Biochemist: The target is a DUF6883 domain-containing protein from Methylobacterium: MTAAHPYPSAFTIPESKIAGYLLNLNSVDGAAKAGLLMRFGFSPDRPLELMDALGRHPSPSSWVAAFETPYGIKHYFEGPLSSPGGRTLRIRSVWQVDGDAKGGTARFVTLRPLPRPAEERR

The starting design is a 90-residue minibinder: NPPPPPDKEEDLEILRMLERWLRENPNQEEQQPQQPQPQQYRVEYEKTPDGLTAIFRAENPPGYMTPTRARAEELVERYSRILEEMERQQ

Folding the sequences together gives this model.
């Protein structure tokens, strides 16, 4: 738990996670997130835009923590998510390296919008 | 399909882990990631039965990550404020 964790070598995002969850207004746990993301210009008709923004969100400088779960190691990143309208939305992205995943590949789990820090408000 | 964790429970879990780390690592300084630089990716797409999957392969990733003490203290303060505000909301 407190030991150093291997940093993921790759991050994967399935299109079904976009259409079925993040940009699905009928998703029980995702509807509020979908509304917010669409206000920033994302669209279920163009899922590759959100997939690209999410795939570029992790970085060593935005890494927050990792810890073991029964299913593998979760990695948490916090920082700005670029959007089609040019605005950024600050998020936490959650990724998981499954227990037997080769090469340390992390799959996208979820995201959560975060409050903007005071120094970014201006 | 595992359900996503509730936001409050996830924040609490992260906070508890950072506090535990700080207790277990007094006065320890650990290597930080190098100065911030754009993360470069090689992007691939794979067709699967359930649709397209994007694969972002990190170029020159670090081998290992751990919090620094300064970063952990910053995050503890920030998450404590977020959780206190959530407790006071109507």
């Amino acid at each position: 738990m407190t030991a150093a964790h291997p940093y993921p070598s790759a991050f994967t995002i399935p299109e079904s996670k976009i259409a079925g969850y993040l940009l699905n207004l009928n998703s029980v746990d995702g509807a509020a997130k979908a509304g917010l993301l669409m206000r920033f210009g994302f669209s279920p008709d163009r899922p590759l835009e959100l997939m690209d923004a999410l795939g570029r969100h992790p970085s060593p400088s935005s890494w927050v923590a990792a810890f073991e779960t029964p299913y593998g190691i979760k990695h948490y990143f916090e920082g700005p998510l670029s959007s089609p309208g040019g605005r950024t939305l600050r998020i936490r992205s959650v990724w998981q390296v499954d227990g037997d995943a080769k090469g340390g590949t992390a799959r996208f789990v979820t995201l959560r919008p975060l409050p903007r820090p005071a120094e970014e408000r201006r | 399909n595992p359900p996503p964790p509730p936001d409050k429970e996830e924040d609490l879990e992260i906070l508890r882990m950072l506090e535990r780390w700080l207790r277990e690592n007094p006065n320890q300084e650990e290597q930080q990631p190098q100065q911030p630089q754009p993360q470069q990716y090689r992007v691939e797409y794979e067709k699967t039965p359930d649709g397209l999957t994007a694969i972002f392969r990190a170029e020159n990733p670090p081998g290992y990550m751990t919090p620094t003490r300064a970063r952990a203290e910053e995050l503890v303060e920030r998450y404590s404020r977020i959780l206190e505000e959530m407790e006071r909301q109507q």

How does it sit?

Structural biologist: The binder's second strand and the following loop pair backbone to backbone with the target between His5 and Glu15. Its first helix lies against target Phe67, Tyr76, Arg92 and Arg112, and its second reaches target Val64 and Glu78. All structures and outcomes here are computed predictions, untested by experiment.

Biochemist: With that design as the baseline, how would you classify a candidate with leucine in place of Pro67?

Structural biologist: Neutral, by prediction. Either residue in this binder loop rests against target Trp63, apparently serving equally as a nonpolar partner. The baseline stays.

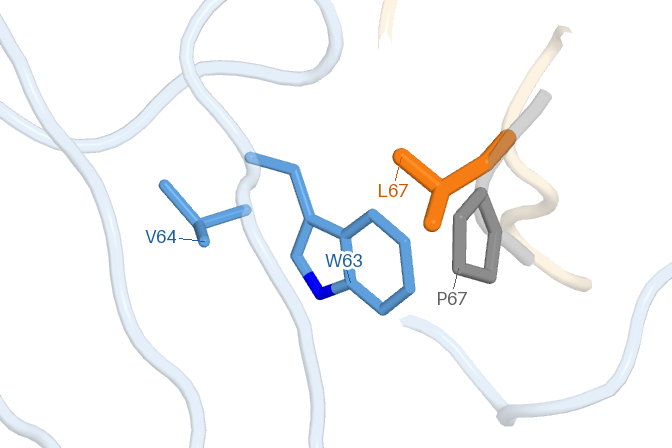
Leucine in place of Pro67 near target Trp63 and Val64, with old side chains gray, new ones orange and target residues blue. These views use one predicted model apiece and draw its polar contacts as dashes; some don't hold up in repeat predictions, and the text doesn't count them.

Biochemist: Would proline in place of Tyr45 loosen the binder's grip?

Structural biologist: No, the predicted grip is about the same. This first-strand position loses its contact with target Leu48, which therefore seems dispensable. Tyrosine remains.

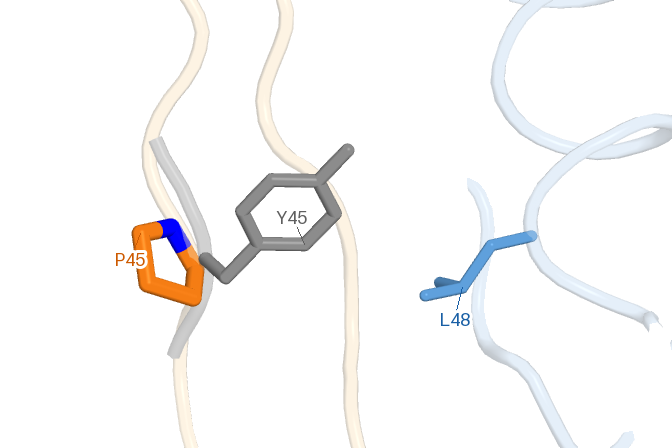
Proline in place of Tyr45, near target Leu48.

Biochemist: What does valine in place of Glu10 do to binding?

Structural biologist: It enhances predicted binding and enters the baseline. Valine keeps the first helix's contact with target Tyr76 and adds target Arg92, while binder Glu13 leaves target Phe67 to bond with target Lys74 and Tyr76. A compact nonpolar group probably fits against the ring and arginine's hydrocarbon stem better than a carboxylate, which is costly to bury.

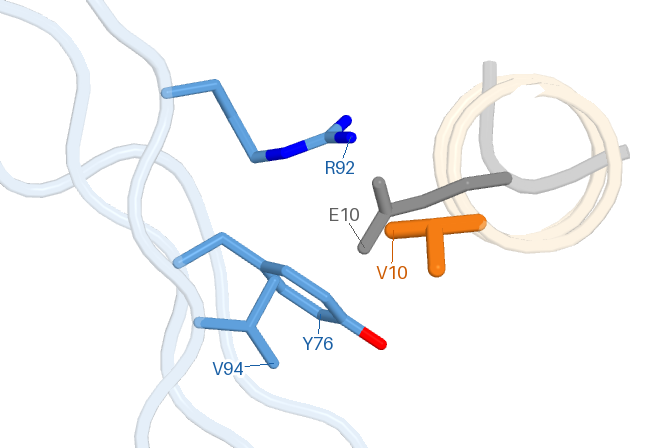
Valine in place of Glu10, near target Tyr76, Arg92 and Val94.

Biochemist: How do you classify glutamine in place of Leu18 with alanine in place of Glu24?

Structural biologist: Affinity-reducing in the model, so both are dropped. These first-helix residues originally just graze target Ala65 and Met1, respectively. Glutamine hydrogen-bonds to the backbone of target Val64 and alanine makes no lasting contact, while binder Asp7 trades target Lys33 for other salt bridges. Neither mutation can be blamed individually.

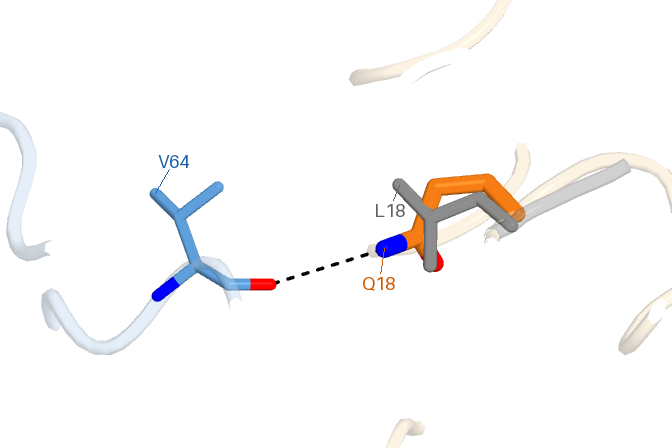
Glutamine in place of Leu18 near target Val64, with the old binder overlaid on the new pose.

Biochemist: Would methionine in place of Ala58 cost any grip?

Structural biologist: No, the modelled grip holds steady. This second-strand residue keeps its backbone bond to target Ser9 and now touches target Tyr7 and Pro60. Binder Pro61 loses that same tyrosine, perhaps cancelling the gain. Alanine stays.

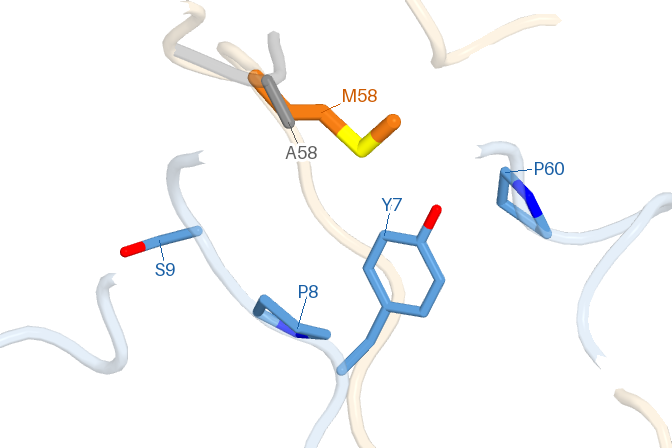
Methionine in place of Ala58, near target Tyr7, Ser9 and Pro60.

Biochemist: What follows from asparagine in place of Arg71?

Structural biologist: Essentially unaltered predicted binding, and the same baseline. The second-helix arginine only brushes target Val64, so little seems lost when asparagine falls out of contact.

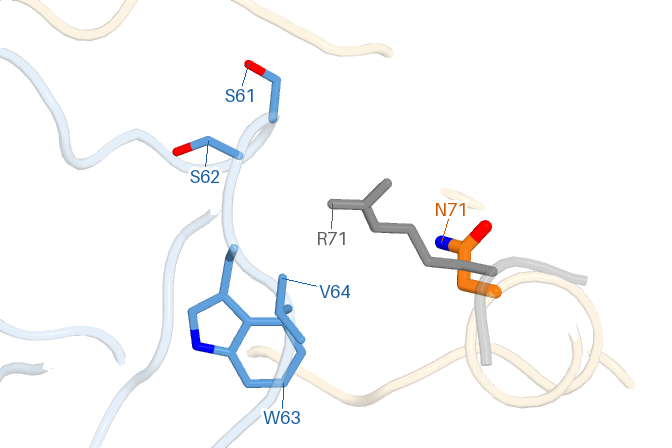
Asparagine in place of Arg71, near target Trp63 and Val64.

Biochemist: Where would you class leucine in place of Ile14 with lysine in place of Leu52?

Structural biologist: As affinity-enhancing, by prediction, and both join the baseline. In the first helix, Leu14 keeps target Tyr76 but releases target Arg92. Lys52, in a loop, retains the backbone pairing with target Glu15 but loses a further hydrogen bond to it. Binder Tyr41 also shifts from target Phe11 and Arg56 to Tyr7 and Ser59. The contacts don't clearly explain the gain or assign credit.

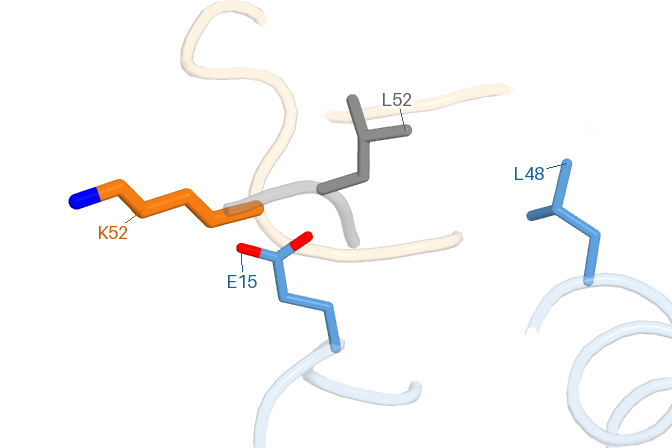
Lysine in place of Leu52, near target Glu15 and Leu48.

Biochemist: Does the grip slacken with asparagine in place of Pro4?

Structural biologist: No, it is expected to stay level. This loop position keeps target Tyr21 and exchanges contact with target Asp29 for a hydrogen bond to target Lys17, apparently an even trade. Proline stays.

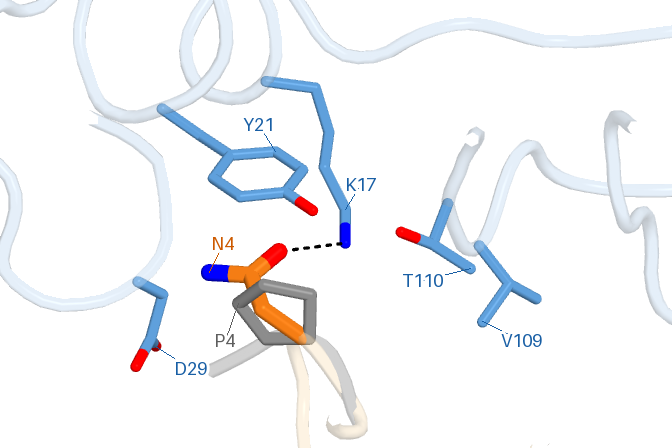
Asparagine in place of Pro4, near target Lys17, Tyr21 and Asp29.

Biochemist: And the consequence of lysine in place of Asp7?

Structural biologist: Greatly reduced predicted binding, so it is discarded. The first-helix aspartate forms a salt bridge with target Lys33 and lies against target Arg112. Lysine loses the bridge, offering only a backbone hydrogen bond to that arginine, and binder Pro4 and Pro5 lose contacts too. This positive patch probably repels the reversed charge.

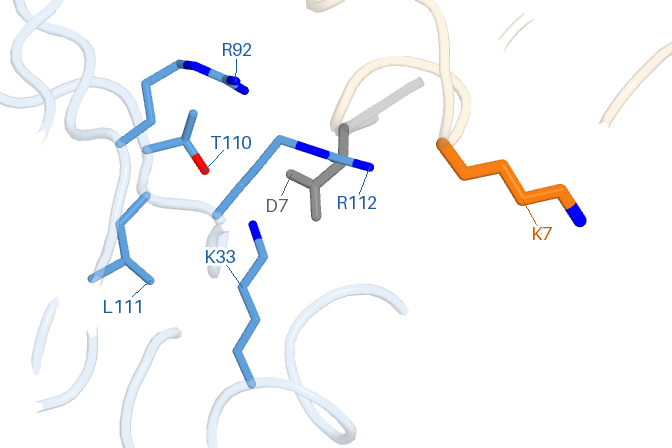
Lysine in place of Asp7, near target Lys33, Arg92 and Arg112.

Biochemist: Which class fits threonine in place of Met17 with leucine in place of Ala58?

Structural biologist: Affinity-reducing, as computed, and neither is kept. Thr17 in the first helix still touches target Phe67, and Leu58 adds target Tyr7, while binder Val43 loses target Arg56. Since methionine is tolerated at 58, the shorter, more polar threonine may be covering the phenyl ring poorly, but it isn't isolated.

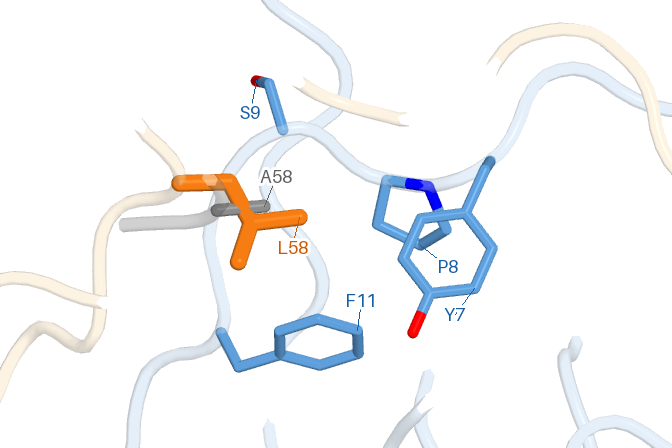
Leucine in place of Ala58, near target Tyr7, Ser9 and Phe11.

Biochemist: Would leucine in place of Gln31 with valine in place of Ile82 weaken the hold?

Structural biologist: Yes, the predicted hold is far looser, and the baseline stands. Loop position 31 has no stable target contact either way. The shorter Val82 in the second helix loses target Pro115, and binder Val10 loses target Arg92. These changes hardly explain so large a drop.

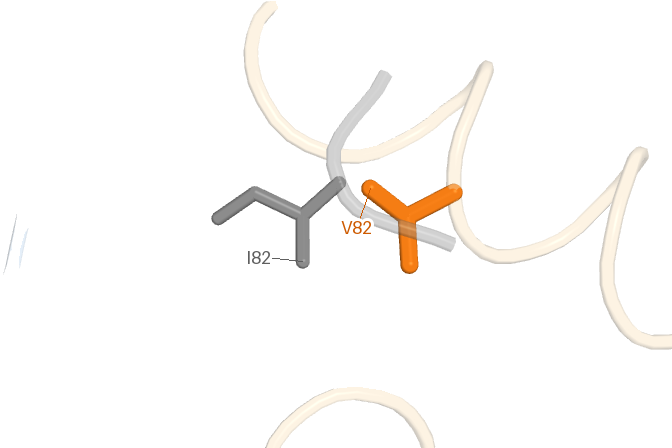
Valine in place of Ile82, with the old binder overlaid on the new pose.

Biochemist: Can you sum up proline in place of Leu18 with glutamate in place of Tyr79?

Structural biologist: Sharply reduced modelled binding, so both are dropped. The pose shifts, and Pro18 loses leucine's light touch on target Ala65. Binder Tyr79 packs against and hydrogen-bonds to target Glu78, whereas glutamate puts a like charge beside it, despite bridging to target Arg92. Repulsion, a proline-distorted first helix, or both could be responsible.

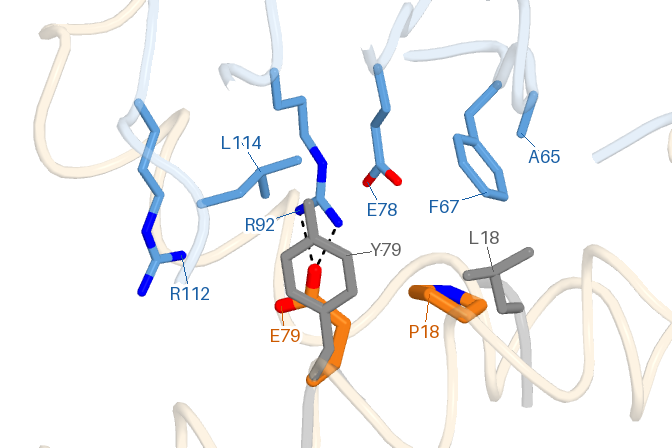
Glutamate in place of Tyr79 and proline in place of Leu18, near target Ala65, Glu78 and Arg92.

Biochemist: How does valine in place of Ala58 classify?

Structural biologist: Predicted neutral, leaving the baseline alone. Valine keeps the bond to target Ser9 and adds target Tyr7 and Phe11, but binder Pro61 and Val43 lose contacts. As with methionine, extra bulk seems merely to redistribute the packing.

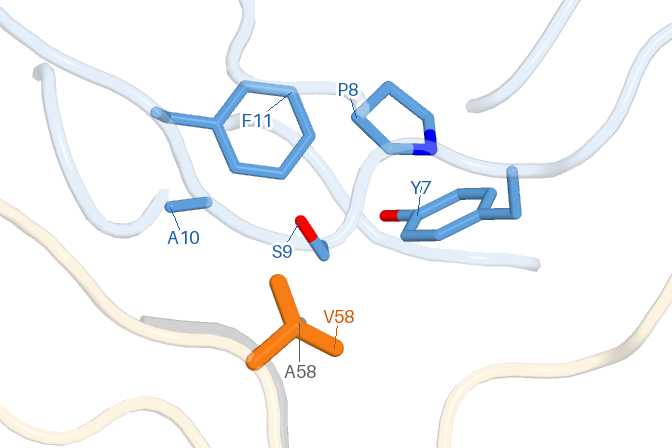
Valine in place of Ala58, near target Tyr7, Ser9 and Phe11.

Biochemist: Is grip lost with lysine in place of Ala54?

Structural biologist: Yes, the computed grip loosens, so alanine stays. This second-strand position keeps target Ile13 and Met51 and even gains a salt bridge to target Asp52, while binder Tyr41 rearranges. Fitting a long, charged side chain here may cost more than the bridge returns.

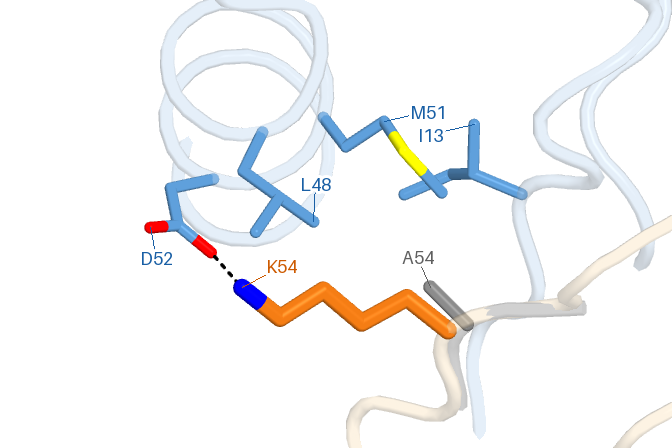
Lysine in place of Ala54, near target Ile13, Met51 and Asp52.

Biochemist: What comes of leucine in place of Phe56 with glycine in place of Ala58?

Structural biologist: Much weaker predicted binding, and neither carries forward. Both keep their backbone pairing, but phenylalanine nestles among target Ile13, Met51, Asp52, Gly55 and Arg56, of which leucine reaches only Gly55. Underfilling that site is a plausible cause, though glycine also loses packing on target Ser9 and may loosen the strand.

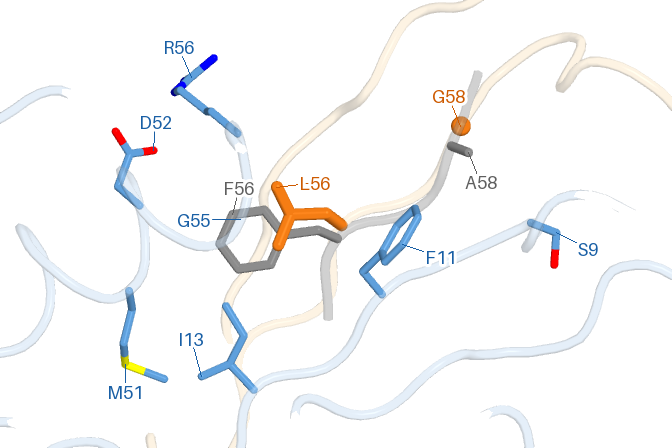
Leucine in place of Phe56 and glycine in place of Ala58, near target Ser9, Ile13, Met51 and Gly55.

Biochemist: How would you class glycine in place of Met17 with proline in place of Gly63?

Structural biologist: Affinity-reducing, by prediction, so the baseline holds. Gly17 scarcely reaches target Phe67, while Pro63 preserves the loop's backbone bond to target Tyr7. Losing methionine's packing could explain it, as could glycine destabilising the helix or proline straining the loop.

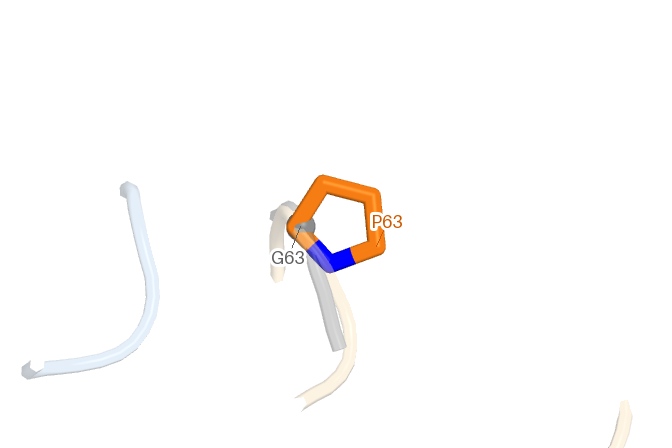
Proline in place of Gly63.

Biochemist: Would alanine in place of Pro62 with tyrosine in place of Leu75 relax the grip?

Structural biologist: Yes, the modelled grip is far looser, and both are dropped. Ala62 keeps the loop's contacts with target Tyr7 and Pro60. In the second helix, Tyr75 abandons target Val64 for Glu78 and Arg92, and binder Val10 loses that arginine. The larger ring may intrude there, although a more flexible loop could contribute.

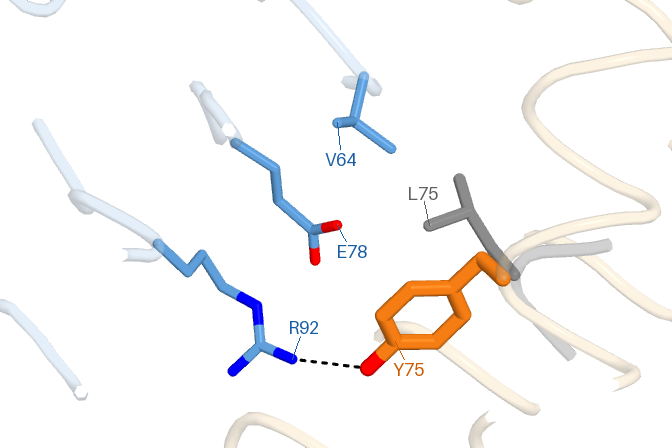
Tyrosine in place of Leu75, near target Val64, Glu78 and Arg92.

Biochemist: What is the effect of glutamate in place of Arg78 with histidine in place of Tyr79?

Structural biologist: Reduced predicted binding, so neither is adopted. Binder position 78 swaps its salt bridge with target Glu78 for a like-charge approach, though it gains a bridge to target Arg90. His79 hydrogen-bonds to target Glu78 and Arg92 but lacks tyrosine's packing. Either change might hurt.

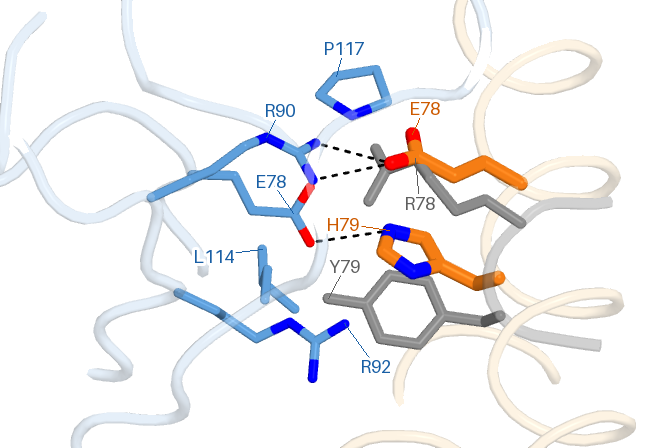
Glutamate in place of Arg78 and histidine in place of Tyr79, near target Glu78, Arg90 and Arg92.

Biochemist: Which design comes out best overall?

Structural biologist: The one carrying Val10, Leu14 and Lys52, predicted to bind far better than the start, with a confidently modelled interface: NPPPPPDKEVDLELLRMLERWLRENPNQEEQQPQQPQPQQYRVEYEKTPDGKTAIFRAENPPGYMTPTRARAEELVERYSRILEEMERQQ

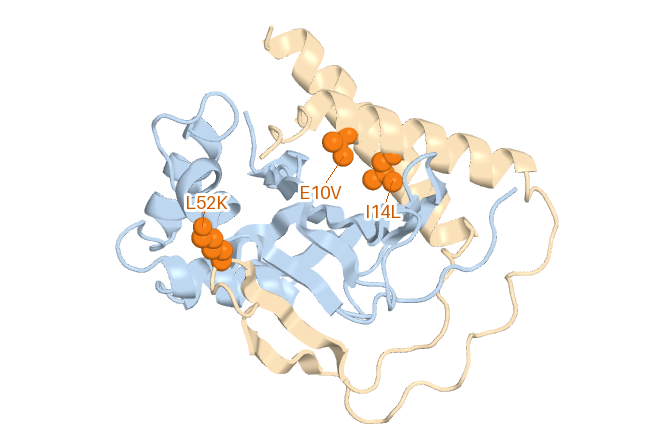
The final complex, with the target pale blue, the binder pale orange and side chains that differ from the start as orange spheres.

Biochemist: So what does this target want from a binder?

Structural biologist: The predictions favor a strand paired along target Ser9 to Glu15, with small Ala54 and aromatic Phe56. On the first helix, they favor acidic Asp7 facing target Lys33, and nonpolar Val10, Leu14 and Met17 over target Tyr76 and Phe67. On the second, they favor Leu75 against target Val64, Ile82 against target Pro115, and Arg78 and Tyr79 beside target Glu78. Binder positions 4, 45, 58, 67 and 71 tolerate some change without gain.

They argue against lysine at binder position 7 or 54. Less certainly, because those mutations come in pairs, they disfavor acids near target Glu78, helix-breaking residues at 17 or 18, extra bulk at 75, and smaller side chains at 17, 56 or 82.